A nanobody against a LysR family transcriptional regulator

A leucine on one of the target's helices lies beneath the first binding loop of the starting nanobody, within a site that spans helices, a short strand and loops. The target is a LysR family transcriptional regulator from Rhodocyclales, possibly a single domain of it, and the binder is a 115-residue VHH. All structures and binding effects here are computed, not measured.

Target sequence: MPYDLVDLKLLAAIAQHGTLKEAAAQNCLASSSASQRLNKLESALGVALFVRHRRGLELTSAGKVALHHAGIVLNTISQIEDEISPYTGTDYGH

Starting binder: QVQLVESGGGLVQAGGSLRLSCAASGFTFYIADMYWYRQAPGKEREWVAAISPGGGRTEYADSVKGRFTISRDNAKNTVYLQMNSLKPEDTAVYYCYVRWRGDYWGQGTQVTVSA

Modelled complex:
């Protein structure tokens, strides 16, 4: 798979914050590492997801489609931890 | 433009219940953490509860744990705060909050709990 969950989280954070710097900080990445991930994600999808605007990075039409699906994926993945939580610390007699 | 509109506040006797709603618009709601805060007269605004984008992770201030439940409906772009076993000290204006390229607060809804 040419991109990962960190890339999807970064996409969502850029949409939320509008700057690569703040999005990188939220994801515990250096700004250069976040820039590389965004470039690789856009290359893998074959399309720009953001354009530079006077107020920061703005989603393209393709970016909005990618964000919609990224949000669904990320919310579904977070359910794994939430639904497993009741089982932690109780599995001694398998 | 980000807009948050709270509703559901009112006057209730101690031990009673209320459900607050926050209608959200102008941002991508289903990827944002959502928050409730409150401010009593003469006091600083304090955090009450938080909910993750998917709704699966919730956190509460110690003063409300076990009595309040935050939830969300991503199809309706709405956050809820179910308040049970209300106490006079819960009297405050309740605010919905989001961070979305800045800080955004609703107008607030008054909750008054009488003895």
């Amino acid at each position: 798979m040419p991109y990962d969950l960190v890339d999807l989280k970064l996409l969502a954070a850029i949409a939320q914050h509008g700057t690569l710097k703040e999005a990188a900080a939220q994801n515990c990445l250096a700004s250069s590492s976040a820039s590389q991930r965004l470039n690789k994600l856009e290359s893998a999808l074959g399309v720009a997801l953001f354009v530079r605007h006077r107020r920061g990075l703005e989603l393209t039409s393709a970016g909005k489609v990618a964000l919609h699906h990224a949000g669904i994926v990320l919310n579904t993945i977070s359910q794994i931890e939430d639904e497993i939580s009741p089982y932690t610390g109780t599995d001694y007699g398998h | 433009q980000v807009q948050l509109v709270e509703s559901g506040g009112g006057l209730v006797q101690a031990g009673g219940s209320l459900r607050l709603s926050c209608a959200a618009s102008g941002f991508t709601f289903y990827i944002a953490d959502m928050y409730w805060y409150r401010q009593a007269p003469g006091k600083e605004r304090e955090w009450v509860a938080a909910i993750s984008p998917g709704g699966g992770r919730t956190e509460y201030a110690d003063s409300v744990k076990g009595r309040f439940t935050i939830s969300r409906d991503n199809a309706k772009n709405t956050v809820y705060l179910q308040m049970n076993s209300l106490k006079p000290e819960d009297t405050a204006v309740y605010y919905c909050y989001v961070r979305w390229r800045g800080d955004y607060w609703g107008q607030g809804t008054q909750v008054t709990v009488s003895a």

Numbering runs sequentially along each chain, without an antibody scheme. At the start, binder T28 and I31 in CDR1 rest against that leucine, target L67, while binder Y30 reaches target H68, G71 and N75. In CDR3, binder W100 lies over target A15 and Q16, flanked by binder R99 and R101. Every edit is to the binder, and each step is built on and compared with the best design so far.

Step 1. For binding to the target, T28→V with Y30→N is predicted to be beneficial. In CDR1, valine keeps threonine's contact with target L67, offering a methyl in place of a hydroxyl, which plausibly suits a leucine. Asparagine gives up tyrosine's packing against target H68 and hydrogen-bonds to that residue's backbone, retaining the G71 contact and the backbone bond to N75. Binder G54 gains a backbone bond to target N75, while binder R99 loses its salt bridge to target E22 and binder R101 leaves target H17. Neither edit can be credited alone, and both carry forward.

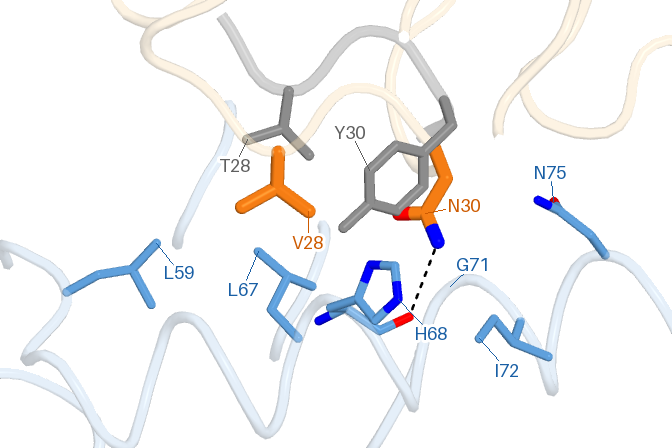
T28→V and Y30→N near target L67, H68, G71 and N75, with old side chains gray, new ones orange and target residues blue. These views use one predicted model apiece and draw its polar contacts as dashes; the text counts only contacts that most of the models share.

Step 2. Here's the takeaway for G56→N with R101→Q: predicted binding improves. In CDR2, glycine only grazes target D82, whereas asparagine hydrogen-bonds to target S78 and D82 and lies against Q79. In CDR3, glutamine sacrifices arginine's salt bridge to target E58 but keeps the bonds to the backbone of target A15, Q16 and L57, and adds contact with H17. Neutral amides seem well suited to both polar patches, though their contributions are not separated. Both edits carry forward.

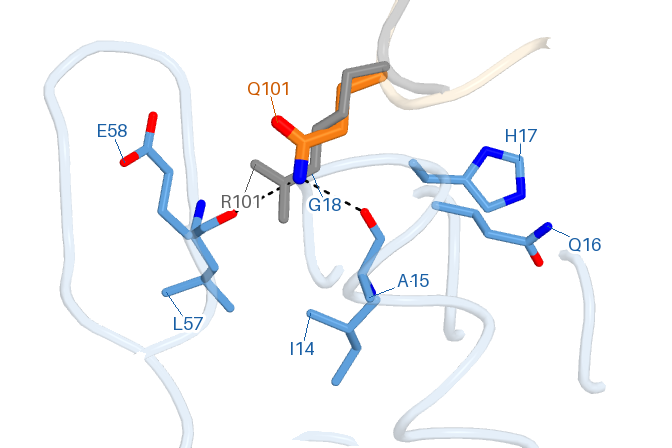
R101→Q beside target A15, Q16, H17, G18, L57 and E58.

Step 3. Mutant N30→R; predicted target binding is greatly diminished. Arginine still hydrogen-bonds to target H68 and extends to I72, but loses asparagine's bond to the H68 backbone. A short amide probably fits close against this helix better than a long, charged chain does, even one that touches more of it. N30 stays.

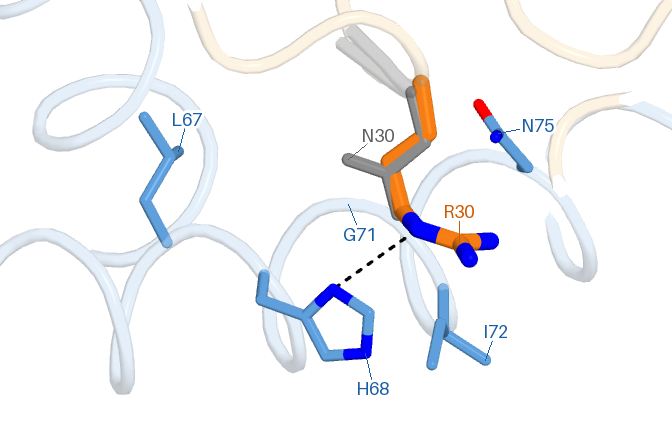
N30→R beside target H68, G71, I72 and N75.

Step 4. Once G54→P is made, the binder is expected to grip the target more loosely than the best design so far does. Proline lies against target N75 and Q79, but this CDR2 position loses its backbone hydrogen bond to N75. Proline has no backbone NH and restricts the loop's shape, either of which could explain the loss. G54 stays.

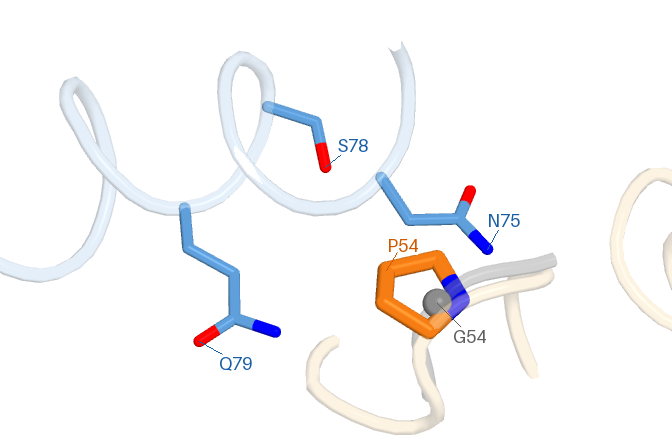
G54→P beside target N75, S78 and Q79.

Step 5. Annotation for D33→E: predicted to be affinity-neutral. Both acids in this CDR1 position make only glancing contact with target Q16, so the extra methylene apparently has little to gain or disturb. The edit is not adopted.

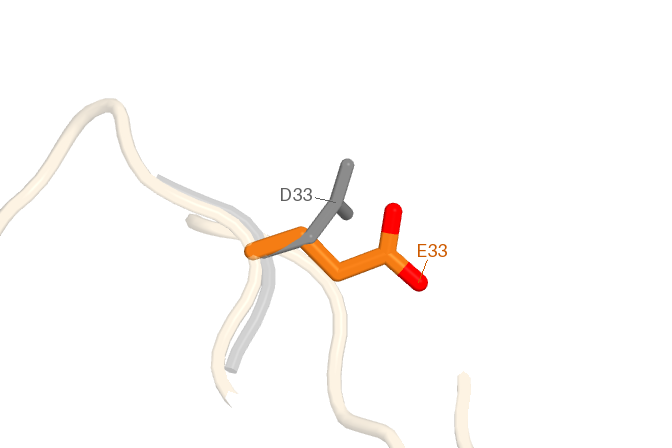
D33→E, with no target residue close enough to be drawn.

Step 6. For binding to the target, P53→D is predicted to be very harmful. Proline and aspartate alike only brush target N75, but the neighboring binder G54 loses its backbone bond to that residue. Proline may matter less as a contact than as a brace that holds CDR2 in position. P53 stays.

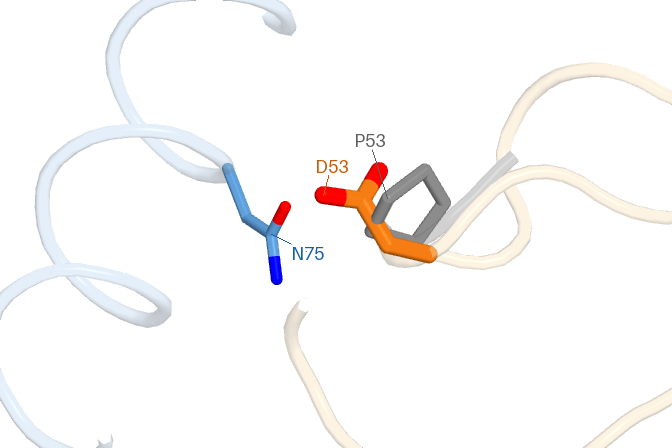
P53→D near target N75.

Step 7. Here's the takeaway for N56→P with W100→D: predicted binding deteriorates sharply. The variant cannot be placed reliably on the target, so its contacts are unknown. Proline lacks the amide side chain that bonds to target S78 and D82, and aspartate puts a small charged group where a broad ring covers target A15 and Q16. Either change could be responsible, and neither is kept.

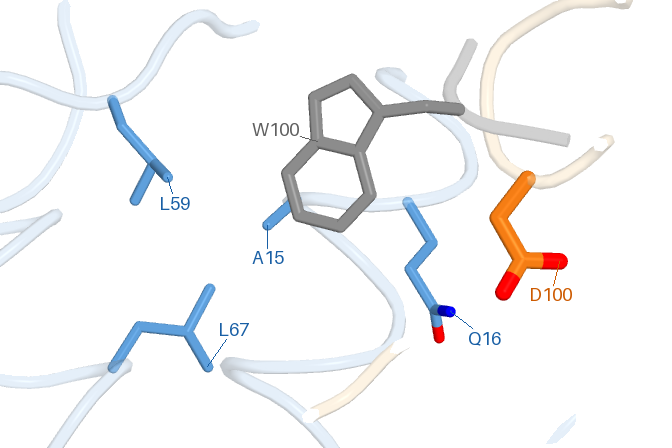
W100→D, laid onto the earlier design's pose, near target A15, Q16, L59 and L67.

Step 8. Mutant V28→K; modelled target binding is severely diminished. Valine sits against target L67, but with lysine no dependable arrangement of the complex emerges. A long, positive side chain is probably a poor match for a nonpolar spot that also has target K64 nearby. V28 stays.

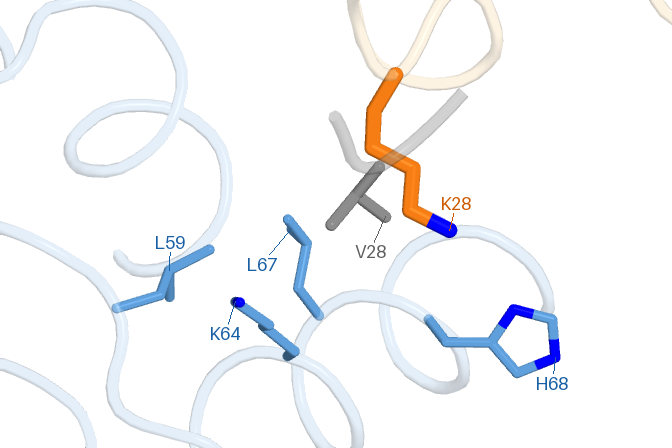
V28→K near target L59, K64, L67 and H68.

Step 9. Once I31→L and W100→D are made, the binder is expected to grip the target far more loosely than the best design so far does. Isoleucine touches target Q16 and L67 and bonds to Q16 through its backbone; the variant's position is too uncertain for comparison. W100→D is shared with step 7, which casts suspicion on losing the ring, but leucine's different branching may also contribute. Both edits are dropped.

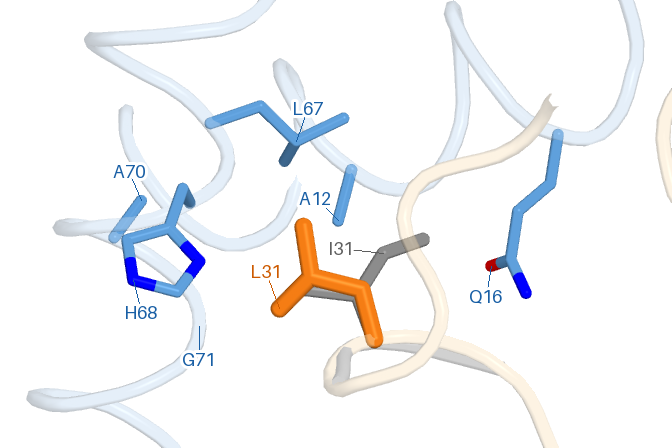
I31→L, laid onto the earlier design's pose, near target A12, Q16, L67 and G71.

Step 10. Annotation for I31→V: predicted to be affinity-enhancing. Valine keeps the backbone bond to target Q16 and the contact with L67, while shedding isoleucine's packing against Q16. Binder V28 now also reaches target K64. Removing one carbon while preserving the branch near the backbone may let CDR1 settle more comfortably on the helix. V31 carries forward.

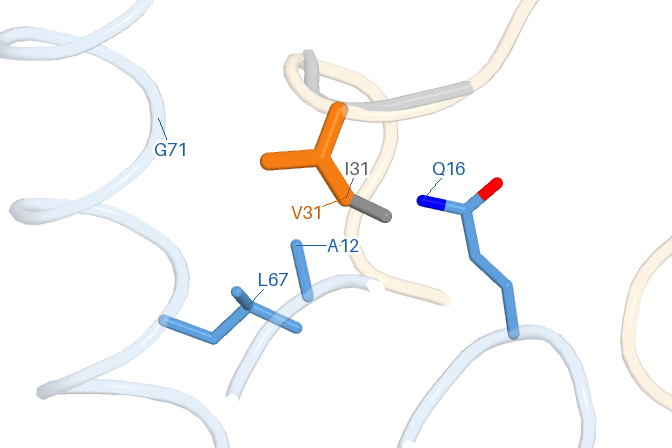
I31→V among target A12, Q16, L67 and G71.

Step 11. For binding to the target, N30→S with P53→S is predicted to be strongly detrimental. S30 keeps only its backbone bond to target N75, losing asparagine's hold on H68 and G71, presumably for lack of reach. S53 gains a hydrogen bond to target N75, and binder Q101 gains contact with target Q16. However, binder V28 leaves target K64, binder R57 loses its salt bridge to target E81, and binder Q101 loses its bond to the backbone of target L57. Changes in all three loops suggest a shifted fit, which cannot be pinned on either edit. Neither is kept.

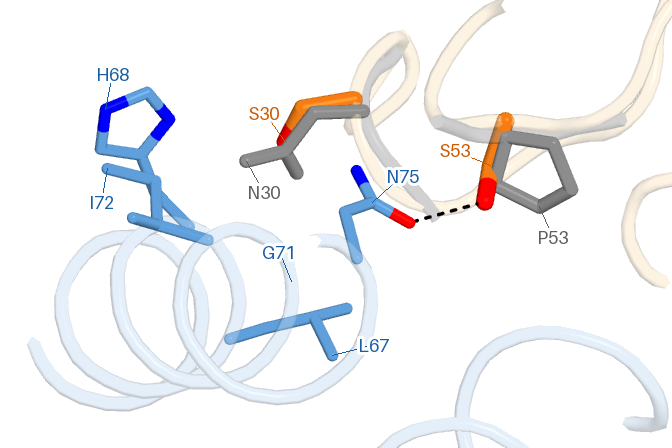
N30→S and P53→S with target H68, G71, I72 and N75.

Step 12. Here's the takeaway for V28→Y with G54→D: predicted binding deteriorates greatly. The model finds no trustworthy placement for this variant. Tyrosine may be too bulky where valine nestles against target K64, L67 and H68, and aspartate may disturb the turn that lets glycine bond to target N75. These possibilities remain unresolved, and both edits are dropped.

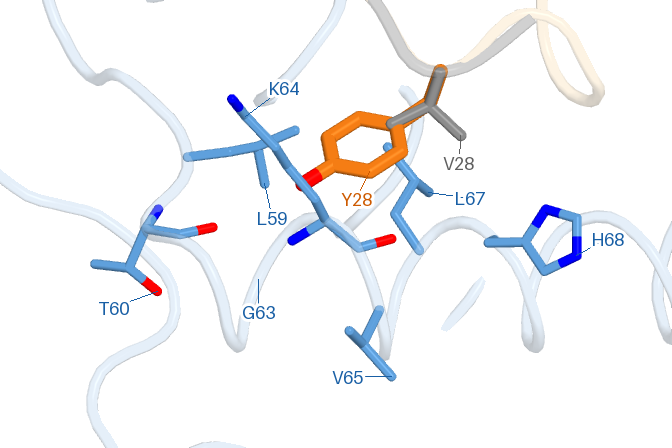
V28→Y, laid onto the earlier design's pose, near target L59, K64, L67 and H68.

Step 13. Mutant W100→Y with Q101→E; predicted target binding is much diminished. Tyrosine only skims target A15, Q16, L59 and L67, without tryptophan's close packing. Glutamate keeps the backbone-to-backbone bond with target Q16 but loses the bonds to the A15 and L57 backbone and the contacts with H17 and G18. Its carboxylate cannot donate hydrogen bonds to carbonyls as an amide can, and target E58 may repel it. In CDR1, binder N30 loses packing against target H68 and binder V31 its bond to target Q16. The blame cannot be divided, and neither edit is kept.

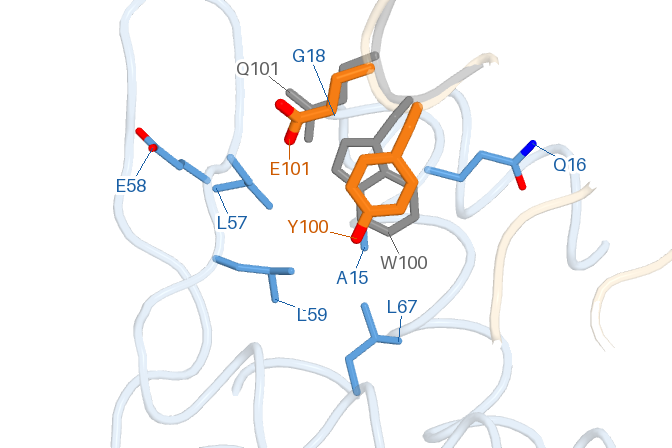
W100→Y and Q101→E beside target A15, Q16, G18, L57, E58 and L67.

Step 14. Once V31→Y and P53→T are made, the binder is expected to hold the target much less tightly than the best design so far does. There is no credible modelled complex from which to read new contacts. Tyrosine could crowd valine's place between target Q16 and L67, while threonine removes the proline that may brace CDR2 near target N75. Both edits are dropped.

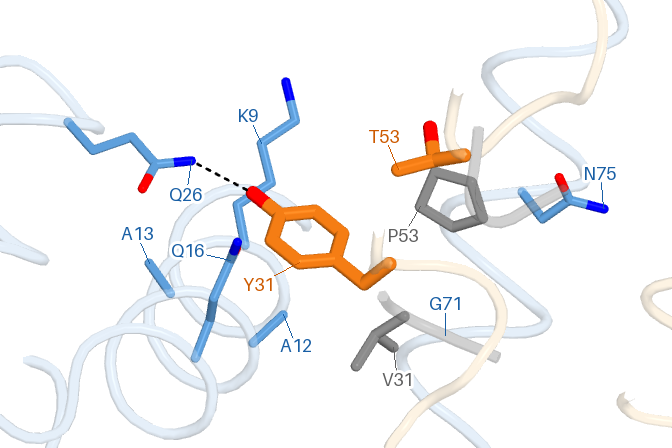
V31→Y and P53→T near target A12, Q16, G71 and N75.

Step 15. Annotation for G54→R: predicted to be strongly affinity-reducing. Arginine lies along target N75 and Q79, hydrogen-bonds to S78 and forms a salt bridge with D82. Yet the backbone bond to N75 disappears, as it does with proline, and binder R57 loses its own salt bridge to target D82. The new side chain seems to compete for an existing partner while disrupting glycine's close approach. G54 stays.

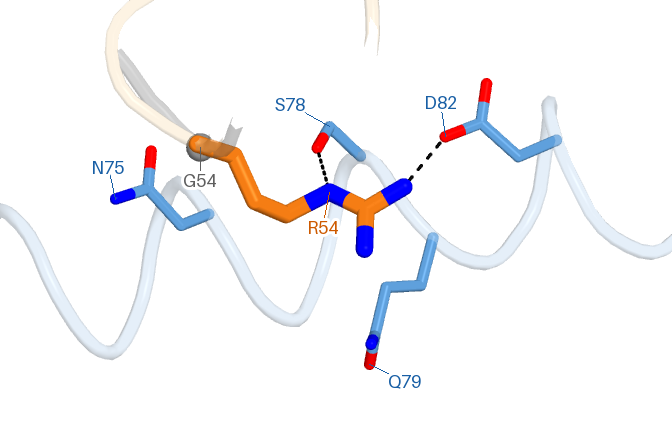
G54→R beside target N75, S78, Q79 and D82.

Step 16. For binding to the target, V28→D with P53→G is predicted to be highly unfavorable. The variant's placement is unreliable, leaving only chemical inference. Aspartate puts a charge where valine meets target L67, despite the possible attraction of K64, and glycine may slacken CDR2 near target N75. Neither edit is isolated, and neither is kept.

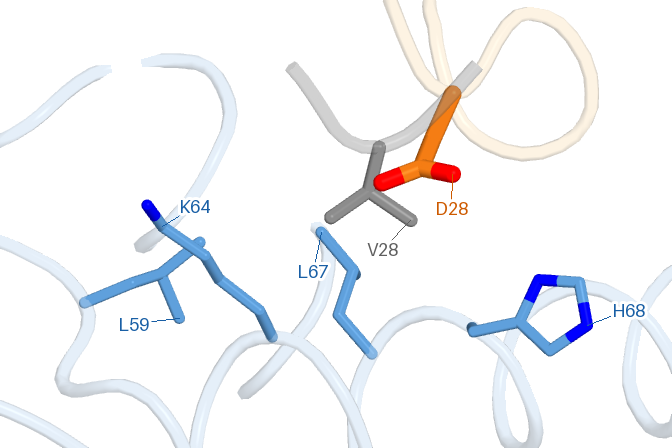
V28→D near target L59, K64, L67 and H68.

The best design overall comes from step 10 and carries T28→V, Y30→N, I31→V, G56→N and R101→Q. It is predicted to bind far better than the starting design, with a confidently modelled interface.

Final binder: QVQLVESGGGLVQAGGSLRLSCAASGFVFNVADMYWYRQAPGKEREWVAAISPGGNRTEYADSVKGRFTISRDNAKNTVYLQMNSLKPEDTAVYYCYVRWQGDYWGQGTQVTVSA

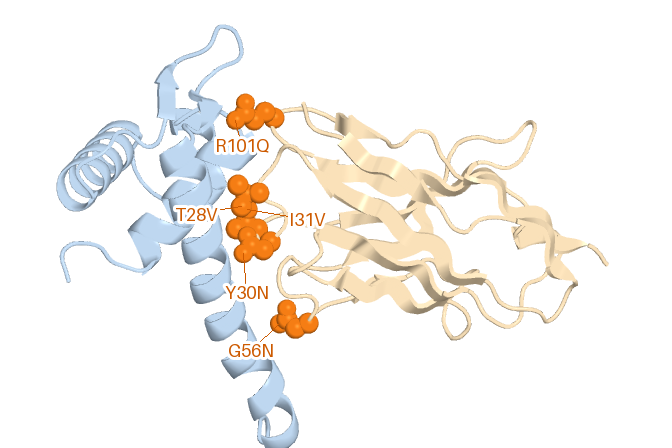
The final complex, with the target pale blue, the binder pale orange and side chains that differ from the start as orange spheres.

For this target, the predictions favor compact nonpolar side chains around target L67, with valine at binder positions 28 and 31. They favor neutral amides at the polar patches: binder N30 against target H68, binder N56 against target S78 and D82, and binder Q101 against the backbone of target A15 and L57. Binder W100 supplies a broad ring over target A15 and Q16, and binder R57 a positive charge for target E81 and D82, although W100 is only changed alongside other edits and R57 never is changed. Binder P53 and G54 appear to preserve the backbone bond to target N75.

The predictions argue against lysine at binder position 28, arginine at 30, aspartate at 53, and proline or arginine at 54. On the less certain evidence of paired edits, they also disfavor tyrosine at 28 or 31 and acids at 28, 100 or 101. Extra side-chain contacts appear to be a poor trade here when they cost an established backbone hydrogen bond.